A tyrosine on a surface loop, close to a histidine, was the landmark of the site studied here. The target was a PTS EIIA type-2 domain-containing protein from Lacticaseibacillus, possibly a single domain of it, and the binder was a nanobody of 112 residues. Every structure and outcome below came from a computer model, and none was measured in a laboratory.

Target sequence: MLATYTNLNAISTNQDYSTASTALHAAGTLLERGGFSNPAYTDAILDNYQHNGAYFVIAPGIALPHARPIGVLKSGISILTLKTPLDFGNTANGPADLIVALAATGNNDHLALLSQLVTTLSDRWRYQQLVAAESAAALYQLLE

Starting nanobody: EVQLVESGGGLVQAGGSLRLSCVASGIDDSLEWMAWYRQPPGNERDWVATIFLGFTNAADSVKGRFTVSRDNAKNTLYLQMNSLEPEDTATYYCWDPINAIWGQGTLVTVSS

The two are predicted to dock like this:
Amino acid sequence: MLATYTNLNAISTNQDYSTASTALHAAGTLLERGGFSNPAYTDAILDNYQHNGAYFVIAPGIALPHARPIGVLKSGISILTLKTPLDFGNTANGPADLIVALAATGNNDHLALLSQLVTTLSDRWRYQQLVAAESAAALYQLLE
Amino acid sequence: EVQLVESGGGLVQAGGSLRLSCVASGIDDSLEWMAWYRQPPGNERDWVATIFLGFTNAADSVKGRFTVSRDNAKNTLYLQMNSLEPEDTATYYCWDPINAIWGQGTLVTVSS
Repeated sequence: MLATYTNLNAISTNQDYSTASTALHAAGTLLERGGFSNPAYTDAILDNYQHNGAYFVIAPGIALPHARPIGVLKSGISILTLKTPLDFGNTANGPADLIVALAATGNNDHLALLSQLVTTLSDRWRYQQLVAAESAAALYQLLE
Repeated sequence: EVQLVESGGGLVQAGGSLRLSCVASGIDDSLEWMAWYRQPPGNERDWVATIFLGFTNAADSVKGRFTVSRDNAKNTLYLQMNSLEPEDTATYYCWDPINAIWGQGTLVTVSS
């Protein structure tokens, strides 16, 4: 269950950001608040975006920012939902309003976490429930 | 010890097709999230297409012409390129975002 990879401190709902970089910074900061990373990882996420672009917008509405595990303390995710979908520059999938930042310490943890993400995010109804959640607590209950 | 090796590049006339391969070694199951990039001569590396857990997408410039796929039994990622144009001339790279590993690249030249 994805709930085992996150906590209430790493979830923020119904936020608004003017730029992709500020939203990515917020998603990285949520990983820090959740205990998954330190600020070096947030910087790494931003650097990865600047150098490699928006490949991490994997489907309409959904972005999975991540970076090399510099500053990753334990495997987990932050979850950030936006009031207004934000353009990261992936014209194929368009803007995203569900931003799930990924921190992983090793390949086995990567695989387990990615498997749980597929189960949750492949269902467009589940995506809609997540972006509609009114609070971190409501969103967390959807991951149980 | 993770390696990505691209192949299948070459010279092709405009309107033609090529299939690029990217063979992964040292990765037990890591073709779940893979991407193709290309670097035209004298330019920066541009995103081409991504596969993530069976979902695929491609840049607008190649959408409908290029298709990414994989064969997990062979640890191989493919890029099928159809209706090639001279503007598609570039060195094509596969990239593993999880392990932060780039391949060596394979050159595609499209002649008019």

Residues are numbered sequentially along each chain, with no antibody numbering scheme, and all mutations are in the binder. At the start, the binder's Trp33, Trp95 and Pro97 gathered around that tyrosine, the target's Tyr55, and Trp33 also met the histidine, His66. The binder's Phe52 and Leu53 lay against a greasy patch formed by the target's Ile58, Leu64, Leu114 and Val118. Each design was made from the running best and compared with it.

## Design 1: I98Y + A100L

I98Y + A100L left predicted binding about the same. In CDR3, Tyr98 kept the isoleucine's contact with the target's His110 and added a hydrogen bond to it, while Leu100 rested on the target's Arg68 as alanine had. The backbone of binder Asn99 also bonded to Arg68. Elsewhere, however, the binder's Tyr37 and Asp60 lost their hydrogen bonds to the target's Asn52 and Thr91, and binder Asn57 left the target's Asn93. Gains and losses may have cancelled, and neither mutation was kept.

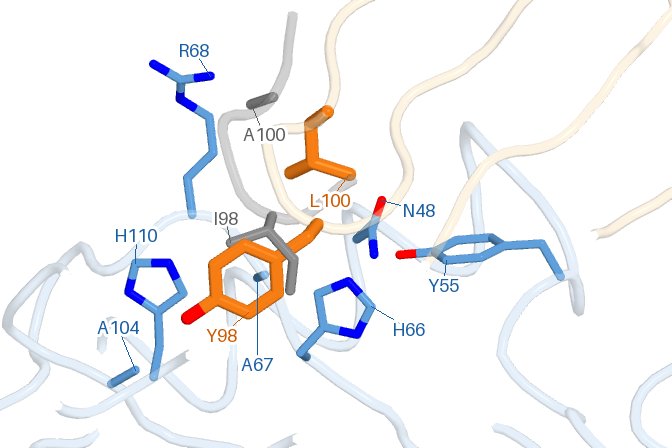
I98Y + A100L, with old side chains in gray, new ones in orange and target residues, including His66, Arg68 and His110, in blue. In every panel, a dashed line is a polar contact in that particular model; only those that persist from model to model count as bonds in the text.

## Design 2: N99E

With N99E, the design scored level with the starting nanobody. Asn99 in CDR3 had only grazed the target's Asn107, whereas the longer glutamate formed a hydrogen bond to it. Polar groups at a surface can bond to water just as well, which may explain why the new bond brought no benefit. The starting nanobody remained the running best.

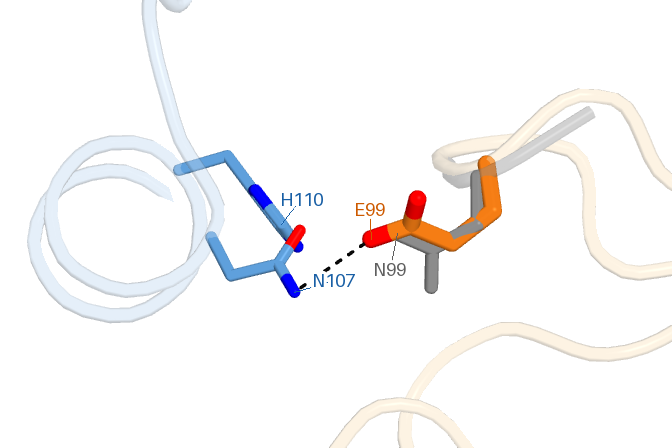
N99E beside the target's Asn107 and His110.

## Design 3: F52W + P97L

The pair F52W + P97L was predicted to impair binding. Phe52 in CDR2 had sat against the target's Ile58, Leu64 and Leu114, and Pro97 in CDR3 against its Tyr55. The variant could not be placed reliably, so its contacts were unknown. Both replacements were larger and may have crowded the interface, but the blame could not be divided between them. Both were discarded.

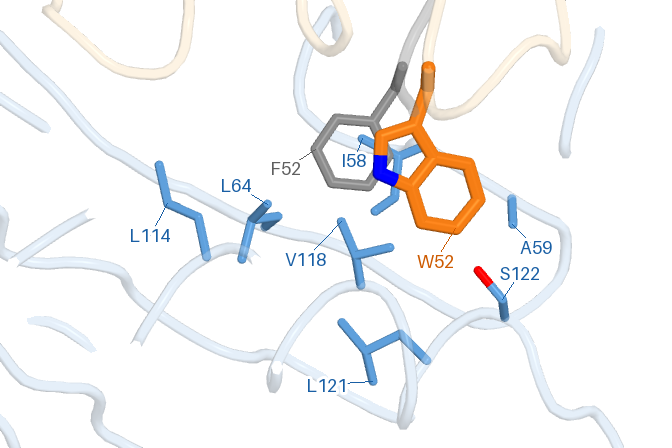
F52W with the target's Ile58, Leu64, Leu114 and Val118.

## Design 4: W95L

Predicted binding was weaker with W95L. Trp95, at the base of CDR3, had lain against the target's Asn52 and Tyr55, and with leucine there the model found no convincing arrangement of the complex. Leucine is also hydrophobic, so the loss suggested that the breadth or flatness of the tryptophan ring mattered. Trp95 stayed.

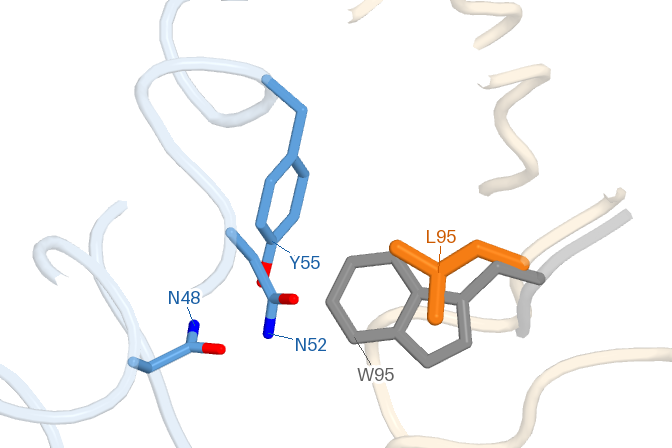
W95L near the target's Asn48, Asn52 and Tyr55.

## Design 5: A58V + P97S

A58V + P97S was predicted to stabilize the complex. Ser97 preserved the proline's contact with the target's Tyr55 and added a hydrogen bond to its His66, which proline's side chain cannot make. Val58 in CDR2 brushed the target's Ala92 just as alanine had, and binder Asn57 lost its contact with the target's Asn93. A small hydroxyl beside the histidine was the more visible explanation, although neither mutation was tested alone. Both entered the running best.

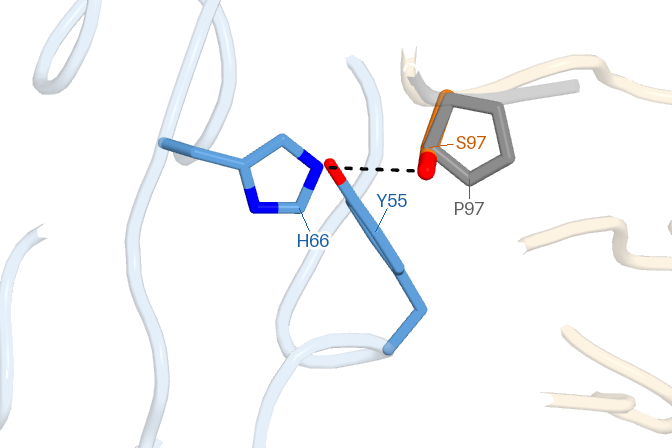
P97S with the target's Tyr55 and His66.

## Design 6: F55I + N99Y

The combination F55I + N99Y scored above the running best. In CDR2, the binder's Phe55 had by now only a faint contact with the target's Val118 and Ser122, and isoleucine made a similarly faint one with its Ile58. In CDR3, Tyr99 settled against the target's Asn107, which asparagine had scarcely reached. The added ring surface at 99 may have helped, as may the smaller side chain at 55. The two were carried forward together.

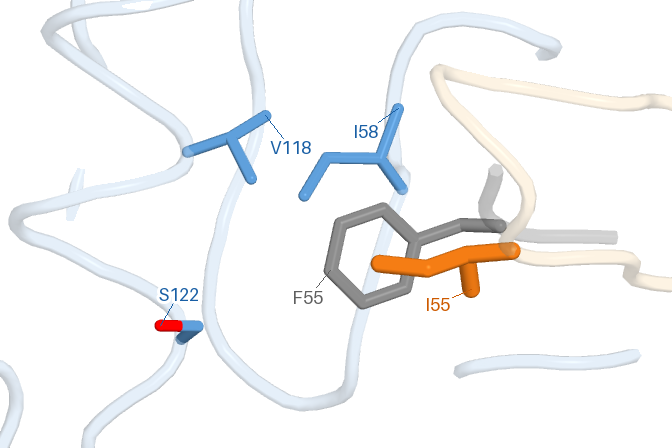
F55I near the target's Ile58, Val118 and Ser122.

## Design 7: D29Y

D29Y made little difference to predicted binding. Asp29 in CDR1 had skimmed the target's Leu111, and tyrosine found no lasting partner at all. Other contacts shifted: binder Phe52 gained the target's Tyr55 and His66, binder Trp33 lost the target's Tyr55 and Phe56, and binder Glu32 lost Leu111. The ring appeared to reshuffle the interface without adding to it, and it was not retained.

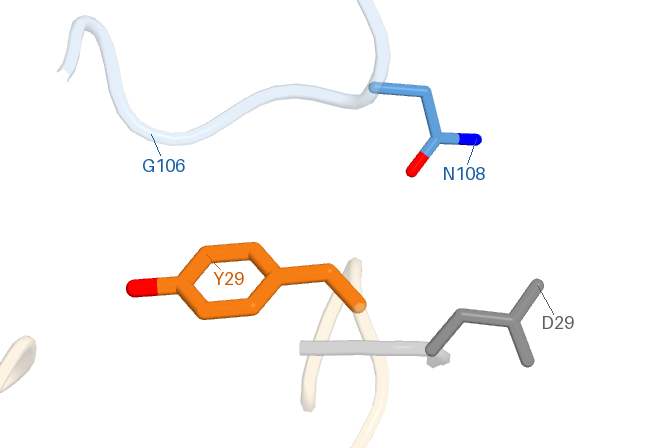
D29Y near the target's Gly106 and Asn108, with the old binder laid onto the new pose.

## Design 8: A59G + W95D

Predicted binding was far weaker after A59G + W95D. Ala59 in CDR2 had made only a glancing contact with the target's Thr91, whereas Trp95 had covered its Asn52 and Tyr55. No dependable pose emerged. Since leucine at 95 had already done harm alone, a small, charged aspartate there was the likelier cause, though glycine could also have loosened the backbone. The running best was unchanged.

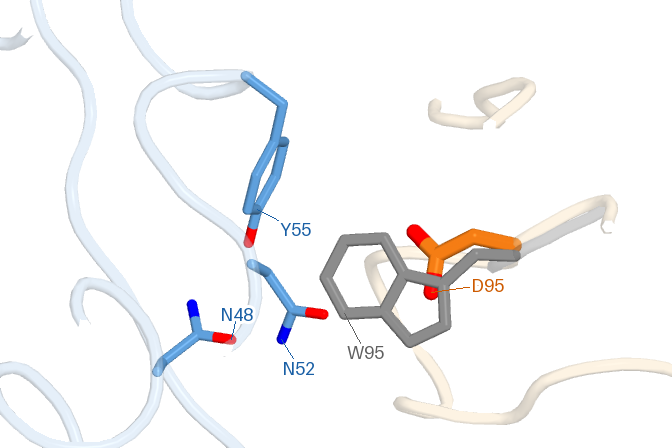
W95D near the target's Asn48, Asn52 and Tyr55, with the variant laid onto the earlier design's pose.

## Design 9: W33S + I98Q

W33S + I98Q was predicted to destabilize the complex severely. Trp33 in CDR1 had spread across the target's Tyr55, Phe56, Ile58, Leu64, His66, Leu102 and Leu114, while Ile98 had touched its His110. The model could not settle on a position for the variant. Serine could hardly fill the space of a tryptophan in such a hydrophobic cluster, but the polar glutamine may have contributed too. Neither was adopted.

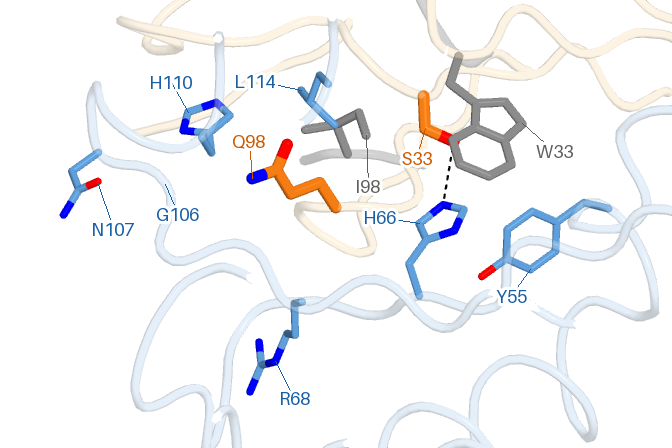
W33S + I98Q with the target's Tyr55, His66, His110 and Leu114.

## Design 10: S97D + Y99R

The design carrying S97D + Y99R scored far below the running best. Ser97 had been lying against the target's Tyr55 and Tyr99 against its Asn107, and with both replaced the pose became uncertain. Aspartate so near the center of the interface may have been costly to strip of water. Charge at 99 was not necessarily harmful, since glutamate had been tolerated, but arginine was never tested alone. The pair was dropped.

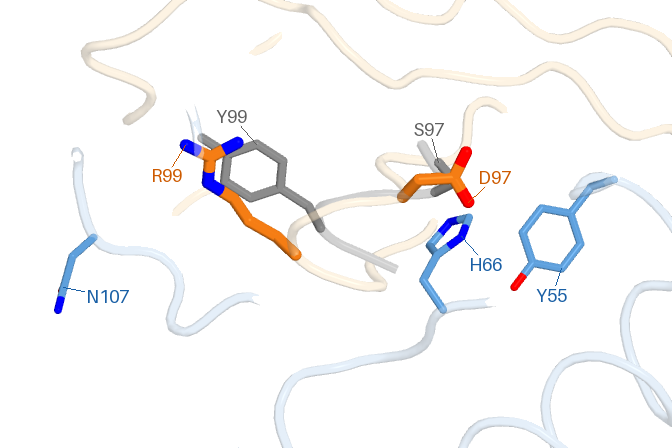
S97D + Y99R beside the target's Tyr55, His66 and Asn107.

## Design 11: S30H

S30H was predicted to improve binding. Ser30 in CDR1 had hardly reached the target's Leu111, a helix residue, whereas the histidine ring lay against it. Covering more of this hydrophobic side chain was a plausible source of the gain, and His30 joined the running best.

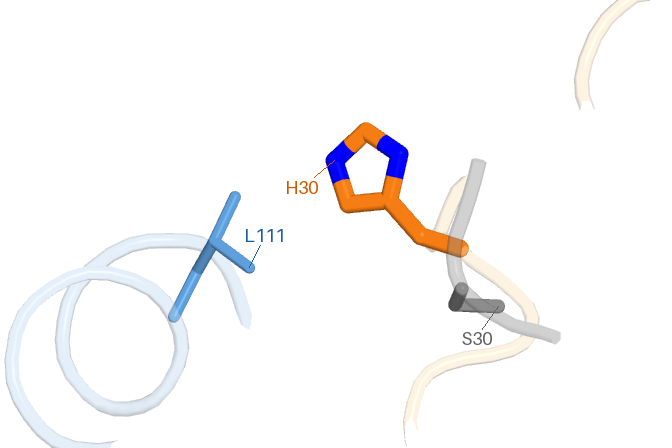
S30H next to the target's Leu111.

## Design 12: I98L

Predicted binding was stronger with I98L. Ile98 had made light contacts with the target's His66, Ala67, Arg68 and Pro69. Leucine's were also light, but they dropped Ala67 and extended to the target's Leu102 and Leu114. Leucine branches farther from the backbone than isoleucine and may have fitted this hydrophobic corner better, although such faint contacts explained the result only in part. The mutation was kept.

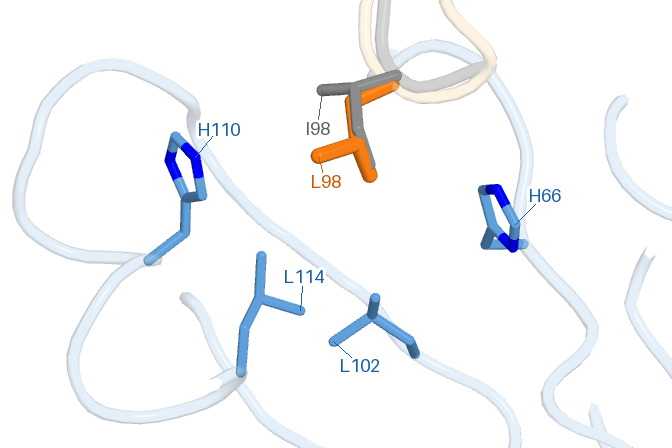
I98L among the target's His66, Leu102, His110 and Leu114.

## Design 13: N57T

N57T was predicted to impair binding greatly. The binder's Asn57 in CDR2 had by this stage formed hydrogen bonds to the target's Asn93 and to the backbone of its Ile58. With threonine, no trustworthy pose remained. An asparagine amide can donate and accept bonds through separate atoms, and the shorter, branched threonine probably could not bridge the same partners. Asn57 was retained.

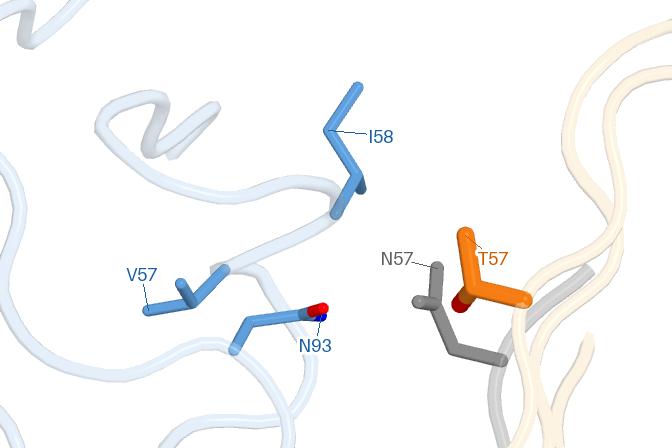
N57T near the target's Val57, Ile58 and Asn93.

## Design 14: F52V + W95D

F52V + W95D scored well below the running best, by a large margin. Phe52 had contacted the target's Ile58, Leu64, Leu114 and Val118, and Trp95 its Asn52 and Tyr55. The variant's placement was unresolved. Every design lacking Trp95 had fared poorly, so that loss could have sufficed, and little could be concluded about valine at 52. Both mutations were set aside.

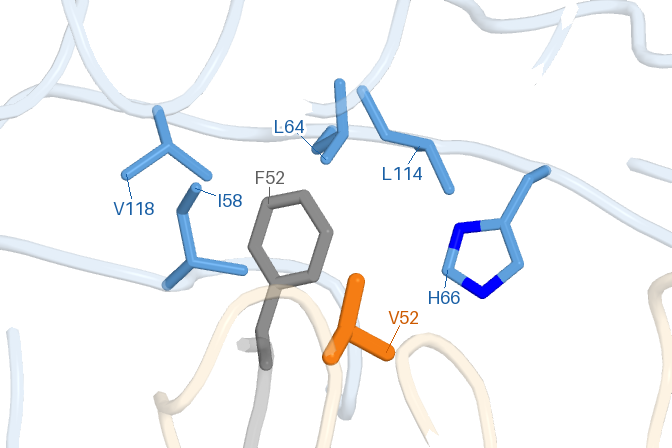
F52V with the target's Ile58, Leu64, Leu114 and Val118.

## Design 15: D28G + F52L

Together, D28G + F52L were predicted to stabilize the complex. Asp28 in CDR1 had no consistent target contact, and glycine just brushed the target's Asn108. Binder Leu52 kept the target's Ile58 and Val118 but gave up Leu64 and Leu114, while binder Trp33 gained Leu114 and lost Ile58. The smaller leucine may have let the tryptophan settle differently, or glycine may have relaxed CDR1. The contacts did not decide between these readings, and the pair became part of the running best.

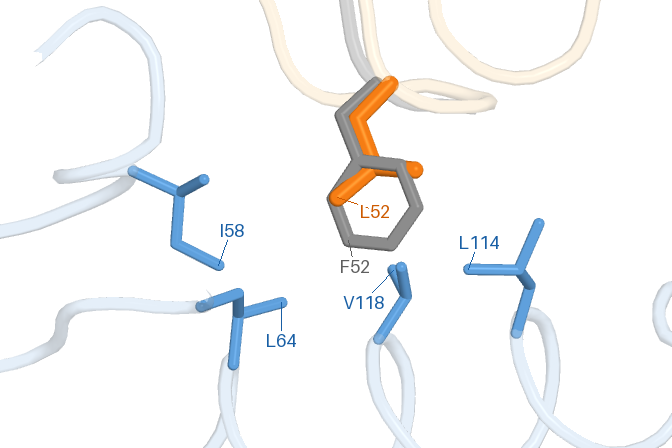
F52L beside the target's Ile58, Leu64, Leu114 and Val118.

## Design 16: I55Y

With I55Y, predicted binding was much weaker. The binder's Ile55 now rested against the target's Val118, and tyrosine did the same. Binder Leu52 gained the target's Leu114, while binder Ser97 lost its packing against the target's His66. These modest shifts did not explain so large a fall. A bulky ring may have fitted poorly here, consistent with the earlier gain when phenylalanine was replaced as part of a pair. Ile55 stayed.

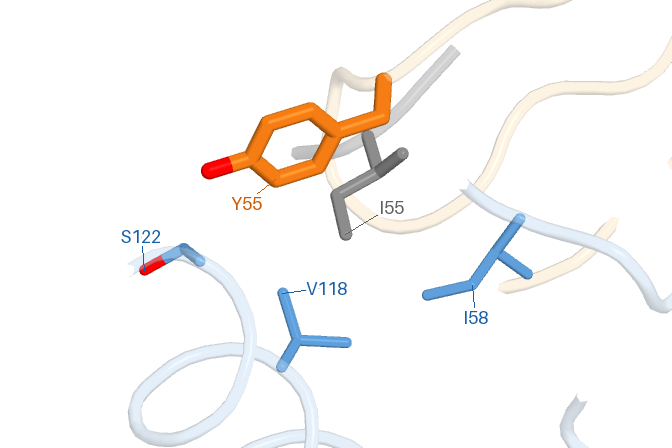
I55Y near the target's Ile58, Val118 and Ser122.

## The overall best

Design 15 was the overall best, carrying D28G + S30H + F52L + F55I + A58V + P97S + I98L + N99Y. It scored far above the starting nanobody, and its interface was predicted with confidence.

Final nanobody: EVQLVESGGGLVQAGGSLRLSCVASGIGDHLEWMAWYRQPPGNERDWVATILLGITNVADSVKGRFTVSRDNAKNTLYLQMNSLEPEDTATYYCWDSLYAIWGQGTLVTVSS

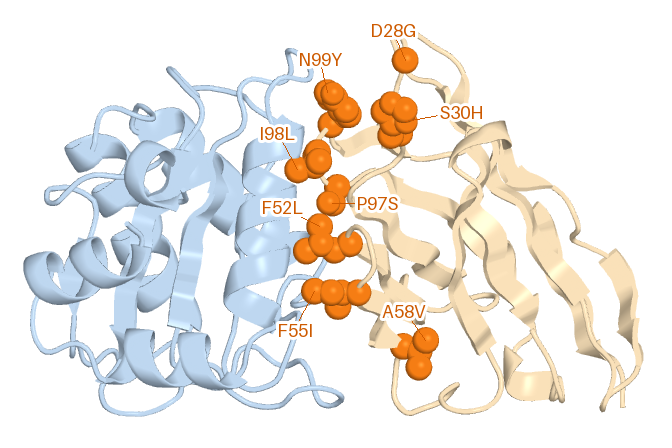
The whole final complex, with the target in pale blue, the binder in pale orange and side chains that differ from the start as orange spheres.

## What the target wanted

The predictions favored broad aromatic side chains around the target's Tyr55. The binder's Trp33 spanned Tyr55, His66 and the adjoining hydrophobic residues, and Trp95 covered Tyr55 and Asn52, supported by framework Trp47 and Tyr37. Along the target's Ile58, Leu114 and Val118, the favored design used medium aliphatic residues: the binder's Leu52, Leu53 and Ile55. Leucine was also preferred to isoleucine at 98, where it finally lay against the target's His110, and histidine to serine at 30, near the target's Leu111.

The favored polar residues were short and closely matched to their partners. Binder Ser97 bonded to the target's His66, and binder Asn57 to its Asn93 and Ile58 backbone. Binder Asp60 bonded to the target's Thr91, though that position was never varied.

The predictions argued against leucine at 95, threonine at 57 and tyrosine at 55, each tested alone. With less certainty, because the mutations came in pairs, they also disfavored shrinking Trp33, enlarging 52 or 97, and placing aspartate at 95 or 97. An extra hydrogen bond at the rim was not enough by itself to improve predicted binding.